# Fitting an antibody to a hemerythrin-like domain

A tryptophan, with its broad ring and hydrogen-bonding nitrogen, marks a mostly helical site on a hemerythrin-like domain-containing protein from a Deltaproteobacteria bacterium. The binder is an antibody Fv.

Target: MTSFDALESAHRDIVPRLQMLCDAVRDAGEKDQLVFFDEIRVRIEKAHSVDELLEPFMALSTSAFRGFAMNWESIAILDEVLETSSHISEILARGEETVH

Starting design: VH: QVQLVQSGAEVKKPGASVKVSCKASGYSFLFSFMSWVRQAPGQGLEWMGWIQAFIGLTNYAQKLQGRVTMTTDTSTSTAYMELRSLRSDDTAVYYCAREPRAIPTLIELWGRGTLVTVSS VL: DIQMTQSPSSVSASVGDRVTITCRASQGISNYLAWYQQKPGKAPKLLIYAASRLQSGVPSRFSGSGSGTDFTLTISSLQPEDFATYYCQQFYSDDVTFGGGTKVEIK

This is the structural model for those sequences.
Amino acid sequence: MTSFDALESAHRDIVPRLQMLCDAVRDAGEKDQLVFFDEIRVRIEKAHSVDELLEPFMALSTSAFRGFAMNWESIAILDEVLETSSHISEILARGEETVH
Amino acid sequence: QVQLVQSGAEVKKPGASVKVSCKASGYSFLFSFMSWVRQAPGQGLEWMGWIQAFIGLTNYAQKLQGRVTMTTDTSTSTAYMELRSLRSDDTAVYYCAREPRAIPTLIELWGRGTLVTVSS
Amino acid sequence: DIQMTQSPSSVSASVGDRVTITCRASQGISNYLAWYQQKPGKAPKLLIYAASRLQSGVPSRFSGSGSGTDFTLTISSLQPEDFATYYCQQFYSDDVTFGGGTKVEIK
């Protein structure tokens, strides 16, 4: 059985990619997109427990329905973020998270 | 490796229903979208709709509204498409297809297809 | 509904030929256009997305161009394995539509 630390994975794998996404949408001048993704990034970065991941992961899961006109660089980064957050969410649903 | 494994061929009579399954593996299913596209013999591609597994949100092609239902079972990473009140012109190969999670309308990977034949 | 008009409906060409297929949208779709290849008896395969970006694993003889309403798929040097039907797809709107297809036959 493989140990899994959902909080560590979110900090290691999602936060840096969300920073890349924020940089890309900022460079594109997309203020509404930046506000949305940066708030999610900060919430995940500051999370101290798995429970604090639930709201930001829910927000991520609905990002396709926000009506954002995203450029292709931003779309590619977001797709990676969504794959990773989906993976962590599936592990959490199965109860395979490492207990502290 | 990403795989989409569809259920086997079906033969149905007019007025019946068919439910096609699509089991996904090799990628995270929960936040993903699954599209369904059909192709009548010798014809082009017709988009039927998509579903997002996590919250079950759907978007159906307008001409199929009321006849199609898409569902998922996240515990088995399986998507389902049910078409009701079948007619002979519903004879087609039905494909499930994976979409990027950020763009639920771009189809990037297709299943092998399920032939549904509707005949009297 | 965004209508996608492909032409020609079919083309016969020799190995090595340059083949050009066009797709026209009934309204502007920016670069939200994909191209698919379907060989007989097989599922479609994504070749190009965002009008001009090659999907991973697709040979470089395939290229796409265009923006707005007029789009082109080009096969620079036709190979025997390129016998297939090609479809364009707009993914600009929530109601996905495909072009009618272009069948490429090898002489």
């Amino acid at each position: 059985m493989t140990s899994f630390d959902a909080l560590e994975s979110a900090h290691r794998d999602i936060v840096p990619r969300l920073q890349m996404l924020c940089d890309a949408v900022r460079d594109a001048g997309e203020k509404d997109q930046l506000v949305f993704f940066d708030e999610i990034r900060v919430r995940i970065e500051k999370a101290h427990s798995v429970d604090e991941l639930l709201e930001p992961f829910m927000a991520l899961s609905t990002s396709a329905f926000r009506g954002f006109a995203m450029n292709w660089e931003s779309i590619a980064i977001l797709d990676e973020v969504l794959e990773t957050s989906s993976h962590i969410s599936e592990i959490l649903a199965r109860g395979e998270e490492t207990v502290h | 490796q990403v795989q989409l494994v569809q259920s086997g061929a079906e033969v149905k009579k007019p007025g019946a229903s068919v439910k096609v399954s699509c089991k996904a593996s090799g990628y995270s299913f929960l936040f993903s979208f699954m599209s369904w596209v059909r192709q009548a013999p010798g014809q082009g591609l017709e988009w039927m709709g998509w579903i997002q597994a996590f919250i079950g949100l759907t978007n159906y092609a307008q001409k199929l509204q009321g006849r199609v239902t898409m569902t998922t079972d996240t515990s088995t990473s399986t998507a389902y498409m049910e078409l009701r009140s079948l007619r002979s012109d519903d004879t087609a190969v039905y494909y499930c297809a994976r979409e990027p999670r950020a763009i639920p309308t771009l189809i990037e990977l297709w299943g092998r297809g399920t032939l549904v034949t509707v005949s009297s | 509904d965004i209508q996608m008009t492909q032409s020609p409906s079919s083309v016969s060409a020799s190995v090595g030929d340059r083949v050009t297929i066009t797709c026209r949208a009934s309204q502007g779709i920016s670069n939200y256009l994909a191209w698919y290849q379907q060989k007989p008896g097989k599922a479609p395969k994504l070749l190009i997305y965002a009008a001009s970006r090659l999907q991973s694993g697709v040979p470089s003889r395939f290229s796409g161009s265009g923006s707005g309403t007029d789009f082109t798929l080009t096969i620079s040097s036709l190979q025997p394995e390129d016998f297939a039907t090609y479809y364009c797809q707009q993914f600009y709107s929530d109601d996905v539509t495909f072009g009618g297809g272009t069948k490429v036959e090898i002489k």

HC and LC mark heavy- and light-chain residues, numbered sequentially along each chain; unmarked residues belong to the target. Every structure and effect on binding here is computed rather than measured.

## Tyrosine at HC 31

Tyrosine in place of HC Phe31 is predicted to impair binding. The phenylalanine lies against Ser61, Ser85, Ser86 and Ser89. An added hydroxyl may crowd this spot, but the variant cannot be placed reliably.

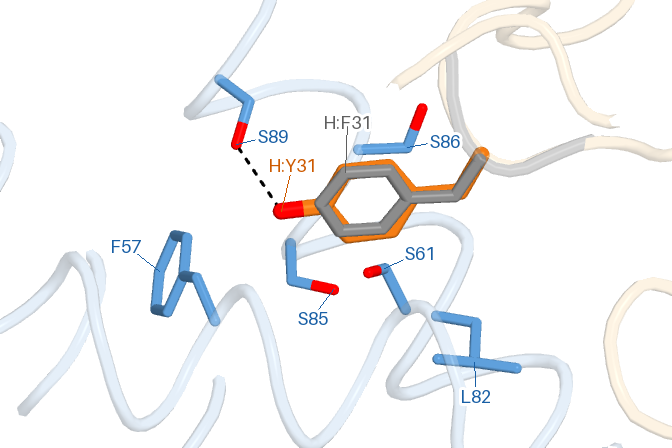
Tyrosine (orange) in place of HC Phe31 (gray), with target residues including Ser61 and Ser86 (blue). These views use one predicted model apiece and draw its polar contacts as dashes; the description keeps to bonds found in a majority of the models.

## Asparagine at HC 27, phenylalanine at HC 103, valine at LC 32

With asparagine in place of HC Tyr27, phenylalanine in place of HC Ile103 and valine in place of LC Tyr32, the design is far inferior by the score. Both tyrosines only graze the target, whereas the isoleucine meets Trp72 and Ile75. The new structure is too uncertain to assign blame.

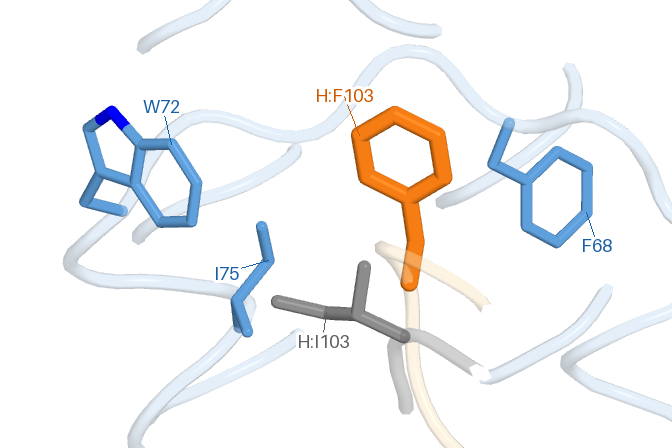
Phenylalanine at HC 103, with Trp72 and Ile75.

## Leucine, glutamine and valine at HC 28, 31 and 33

Leucine in place of HC Ser28, glutamine in place of HC Phe31 and valine in place of HC Phe33 come out far behind in the prediction. No dependable model results, though losing aromatic packing and the serine's hydrogen bonds to Ser86, His87 and Glu90 could contribute.

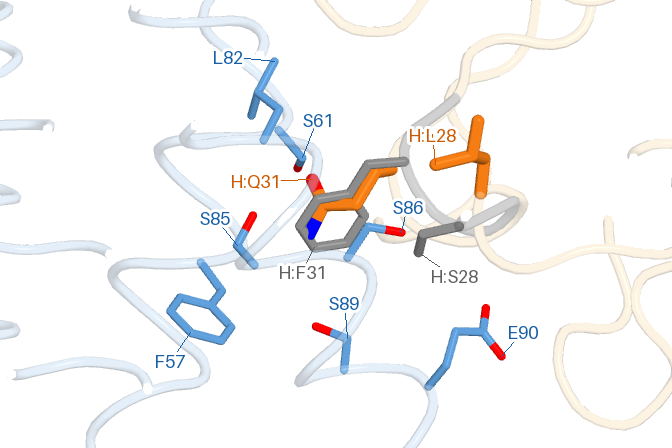
Leucine and glutamine at HC 28 and 31, with Ser86 and Glu90.

## Valine at HC 27, arginines at HC 28 and LC 49

Valine in place of HC Tyr27, with arginines in place of HC Ser28 and LC Tyr49, is predicted to impair binding greatly. The serine's hydroxyl goes, as does the LC ring against Trp72; where the replacements sit is unclear.

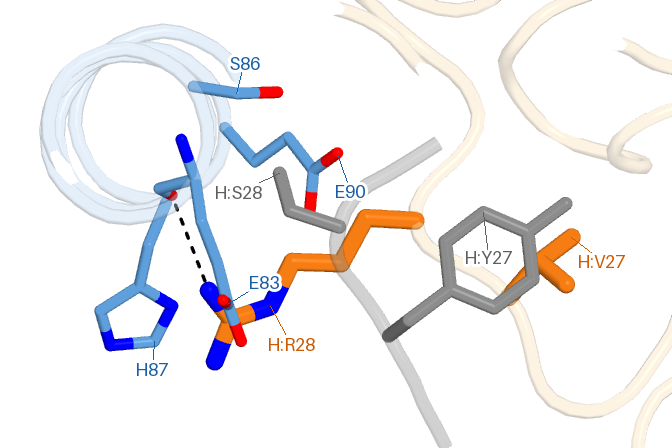
Valine and arginine at HC 27 and 28, with Glu83 and Glu90.

## Valine at HC 33

Alone, valine in place of HC Phe33 is superior by the score and enters the working design. The ring covered Ala64 and Phe65, while valine only brushes Phe65. HC Gln52 and HC Pro104 now reach Phe65, suggesting that less bulk lets neighbors approach.

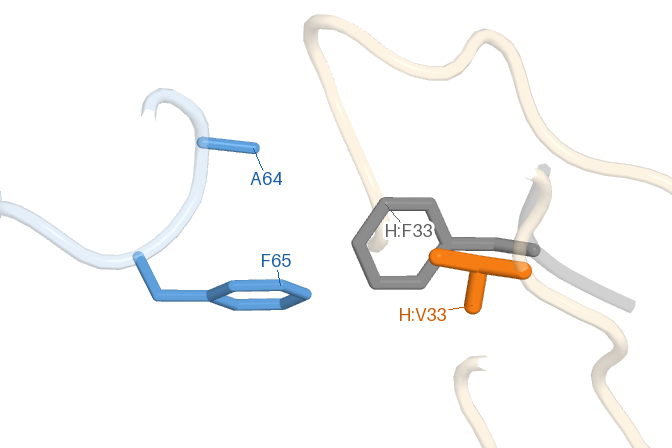
Valine at HC 33, with Ala64 and Phe65.

## Glycine at HC 28

Glycine in place of HC Ser28 falls far behind the working design in the prediction. Losing the side-chain hydrogen bonds is a plausible cost with these neighbors, though no trustworthy structure confirms it.

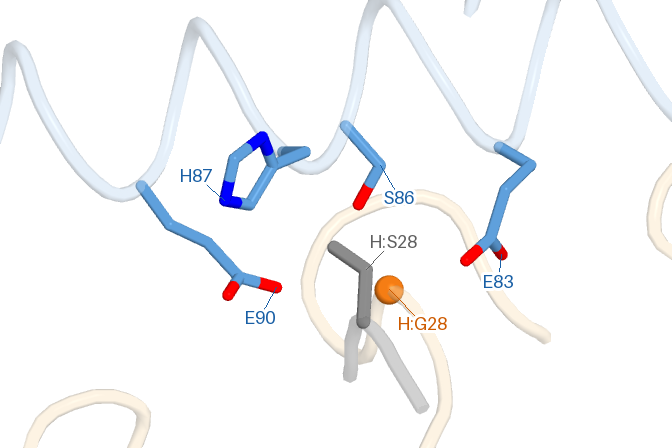
Glycine at HC 28, with Ser86, His87 and Glu90.

## Arginine, phenylalanine and valine at HC 27, 102 and 104

Arginine in place of HC Tyr27, phenylalanine in place of HC Ala102 and valine in place of HC Pro104 are together inferior by the score. Arginine forms salt bridges with Asp79 and Glu83, and phenylalanine trades Leu78 for Leu82. However, valine loses proline's hold on Ala64 and Phe65, and HC Arg101 loses packing and its backbone bond to Asp79, which may outweigh the gains.

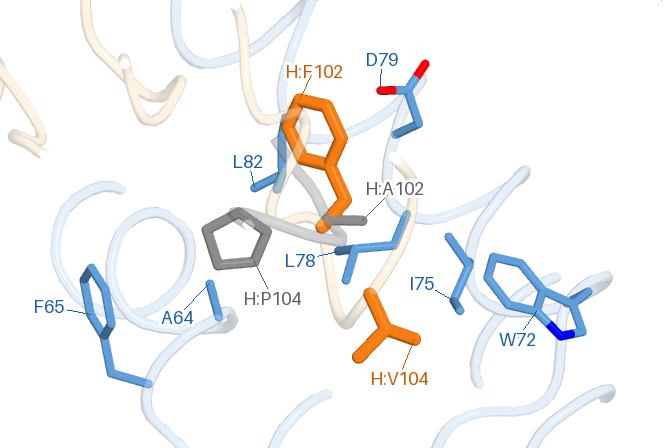
Phenylalanine and valine at HC 102 and 104, with Phe65 and Asp79.

## Isoleucine at HC 57

Isoleucine in place of HC Leu57 leaves predicted binding about level. Either isomer rests on Phe65, and leucine stays.

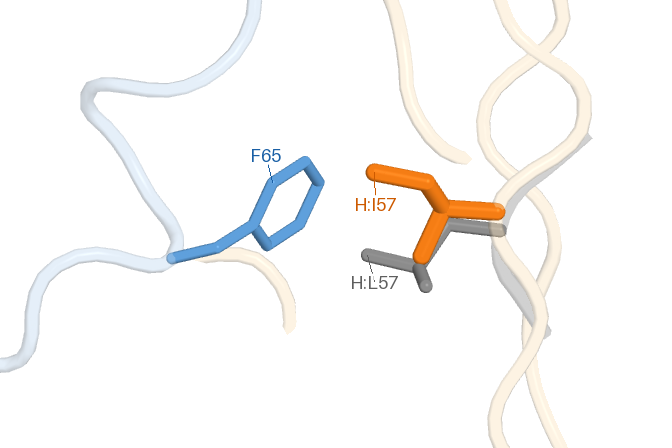
Isoleucine at HC 57, with Phe65.

## Glycine, phenylalanine and tyrosine at HC 28, 30 and 101

Glycine in place of HC Ser28, phenylalanine in place of HC Leu30 and tyrosine in place of HC Arg101 come out ahead in the prediction, and all are kept. Phenylalanine extends along the helix to Ala93. Tyrosine gives up arginine's salt bridge to Glu83 but spreads over Asp79, Leu82, Glu83 and Ser86, while the HC Ala102 backbone gains a hydrogen bond to Asp79. Since glycine alone fares badly, one or both rings probably compensate.

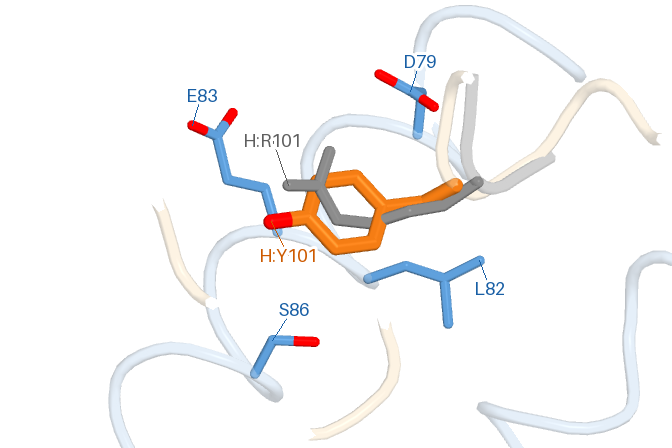
Tyrosine at HC 101, with Asp79, Leu82 and Glu83.

## Leucine at HC 55, glycine at HC 99, aspartate at LC 31

Leucine in place of HC Ile55, glycine in place of HC Glu99 and aspartate in place of LC Asn31 are predicted to improve binding, and all carry forward. Leucine settles against Ser61 and Thr62, firming a marginal contact. Aspartate, a good acceptor, hydrogen-bonds to Trp72, which asparagine by now only skims. HC 99 has no steady target contact either way, and no swap's share is isolated.

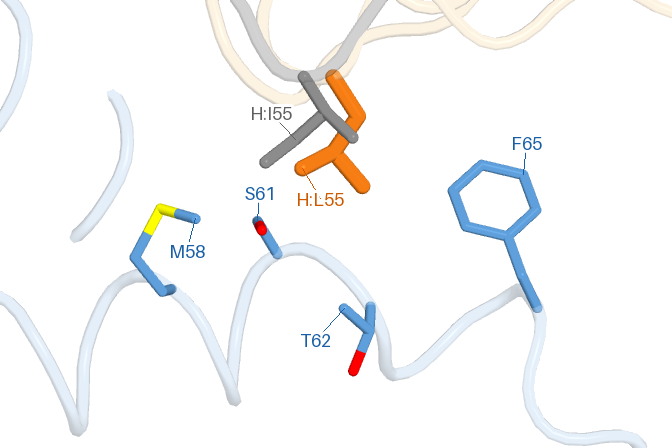
Leucine at HC 55, with Ser61 and Thr62.

## Valine, phenylalanine and arginine at HC 28, 57 and 104

The score hardly moves with valine in place of HC Gly28, phenylalanine in place of HC Leu57 and arginine in place of HC Pro104, so none is kept. Valine meets Ser86 and His87, phenylalanine retains Phe65, and arginine hydrogen-bonds to the Ala64 backbone. Lost backbone bonds to Ser86 and Glu90 may cancel any benefit.

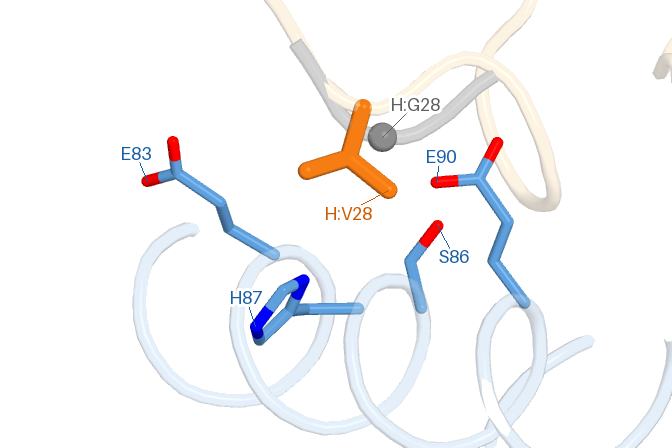
Valine at HC 28, with Ser86 and His87.

## Methionine at HC 31

Methionine in place of HC Phe31 is about equal by the score. It preserves most of the serine contacts and reaches Phe57, suggesting that nonpolar bulk matters more than aromaticity. Phenylalanine remains.

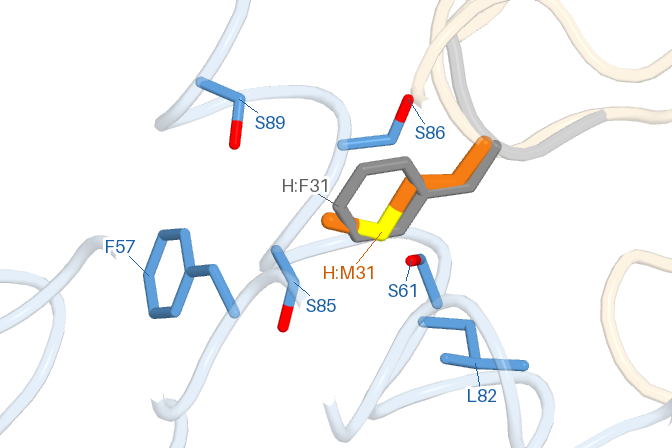
Methionine at HC 31, with Phe57 and Ser86.

## Arginine at LC 32

Arginine in place of LC Tyr32 comes out ahead in the prediction and joins the working design. Tyrosine scarcely reached Met70 and Ile75. Arginine hydrogen-bonds to the Met70 backbone and lies against Trp72, a pairing that likely suits a long, flexible donor.

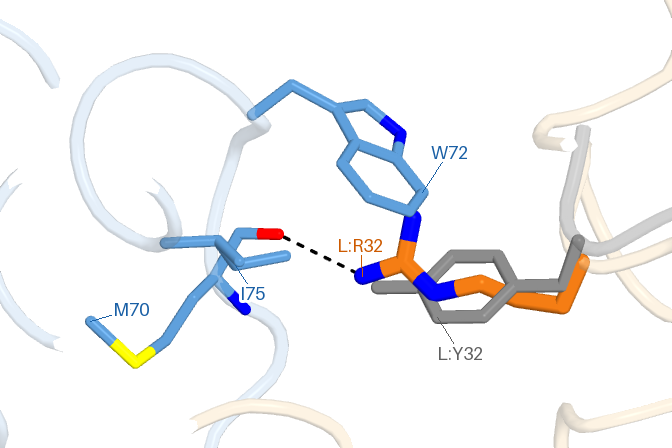
Arginine at LC 32, with Met70 and Trp72.

## Serine at LC 53

Serine in place of LC Arg53 makes little predicted difference and is not adopted. Arginine's contact with Trp72 disappears, so it seems dispensable.

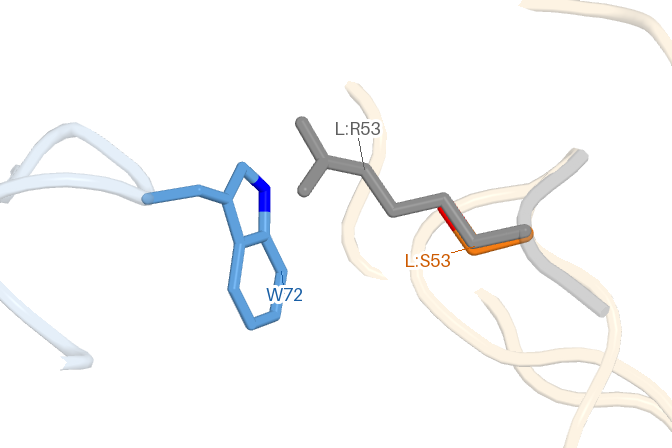
Serine at LC 53, with Trp72.

## Phenylalanine at HC 33, serine at HC 102, tyrosine at LC 32

Phenylalanine in place of HC Val33, serine in place of HC Ala102 and tyrosine in place of LC Arg32 give a design inferior by the score. This undoes two individually favorable swaps, losing the Met70 bond. Serine keeps Leu78 but drops alanine's contacts with Ile75 and Asp79.

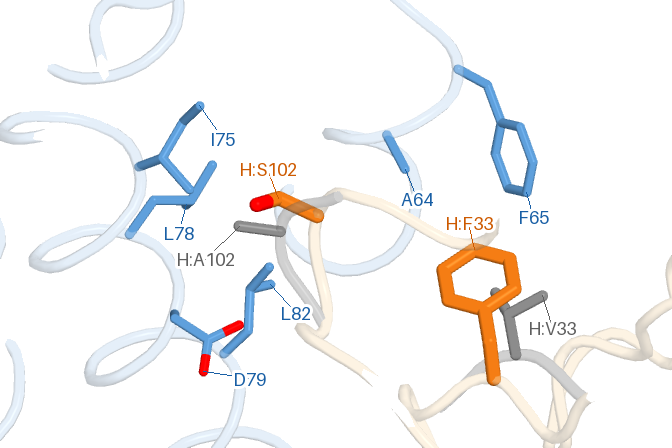
Phenylalanine and serine at HC 33 and 102, with Phe65 and Leu78.

## Lysine at HC 101, histidine at HC 102, tryptophan at LC 50

Lysine in place of HC Tyr101, histidine in place of HC Ala102 and tryptophan in place of LC Ala50 are predicted to impair binding severely. Lysine restores the Glu83 salt bridge and tryptophan adds Ile75, but histidine leaves Leu78. Backbone bonds to Asp79 and Ser86 vanish, perhaps because added bulk displaces the loops.

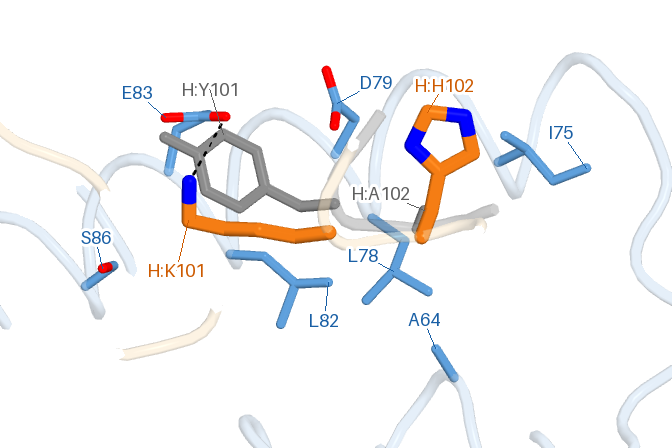
Lysine and histidine at HC 101 and 102, with Asp79 and Glu83.

## Serine at HC 31, glutamate at LC 31, valine at LC 49

With serine in place of HC Phe31, glutamate in place of LC Asp31 and valine in place of LC Tyr49, the design comes out far behind in the prediction. Both LC replacements still contact Trp72. Serine keeps the backbone bond to Ser86 but none of the ring's packing, a likely though unisolated cause.

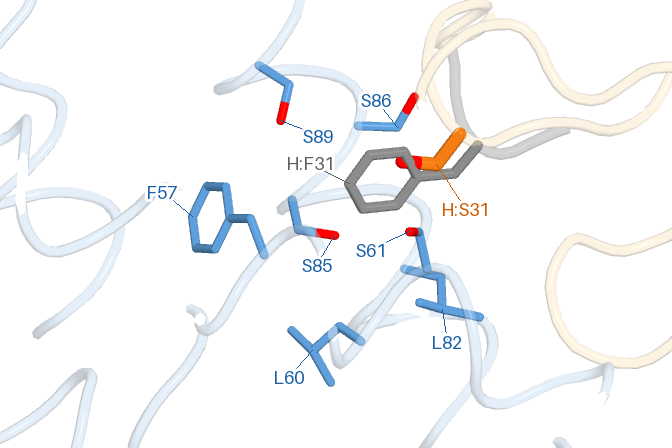
Serine at HC 31, with Phe57, Leu82 and Ser86.

## Histidines at HC 30 and 101, tyrosine at HC 102

Histidines in place of HC Phe30 and HC Tyr101, with tyrosine in place of HC Ala102, are far inferior by the score. The histidines add hydrogen bonds to Ser89 and Glu83. Tyrosine stretches to Phe68 and Met70, possibly dislodging LC Arg32, which loses Met70 and Trp72.

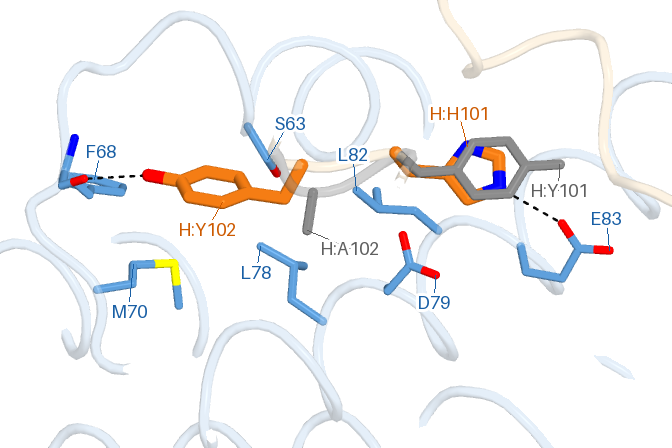
Histidine and tyrosine at HC 101 and 102, with Met70 and Glu83.

## The accumulated swaps

The best design, far superior to the start by the score, carries HC Gly28, HC Phe30, HC Val33, HC Leu55, HC Gly99, HC Tyr101, LC Asp31 and LC Arg32.

Final design: VH: QVQLVQSGAEVKKPGASVKVSCKASGYGFFFSVMSWVRQAPGQGLEWMGWIQAFLGLTNYAQKLQGRVTMTTDTSTSTAYMELRSLRSDDTAVYYCARGPYAIPTLIELWGRGTLVTVSS VL: DIQMTQSPSSVSASVGDRVTITCRASQGISDRLAWYQQKPGKAPKLLIYAASRLQSGVPSRFSGSGSGTDFTLTISSLQPEDFATYYCQQFYSDDVTFGGGTKVEIK

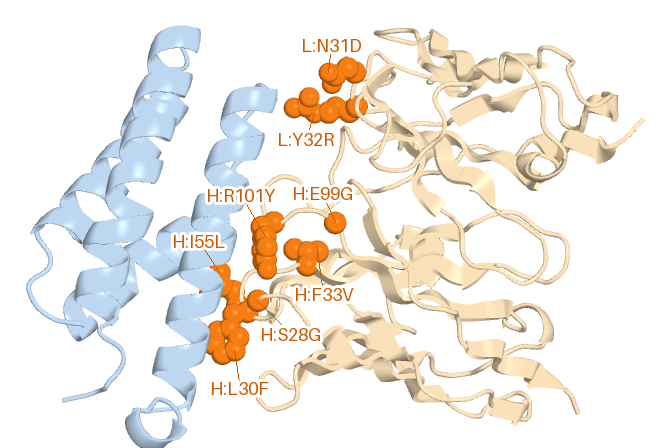
The final complex, with the target pale blue, the binder pale orange and changed side chains as orange spheres.

## What the target wants

Along the helix from Asp79 to Ala93, the predictions favor nonpolar bulk at HC 31, aromatic rings at HC 30 and 101 (introduced together), and hydrogen bonds from the binder's backbone to Asp79, Ser86 and Glu90. Beside Phe65, they favor compact valine at HC 33 and a hydrophobic side chain at HC 57. Around Trp72, the favored arrangement combines packing from HC Ile103 with an acceptor at LC 31 and arginine at LC 32.

The predictions argue against polar side chains at HC 31, glycine alone at HC 28, and salt bridges gained at the expense of backbone bonds. They also favor keeping HC Ala102, although its larger replacements appear only alongside other swaps.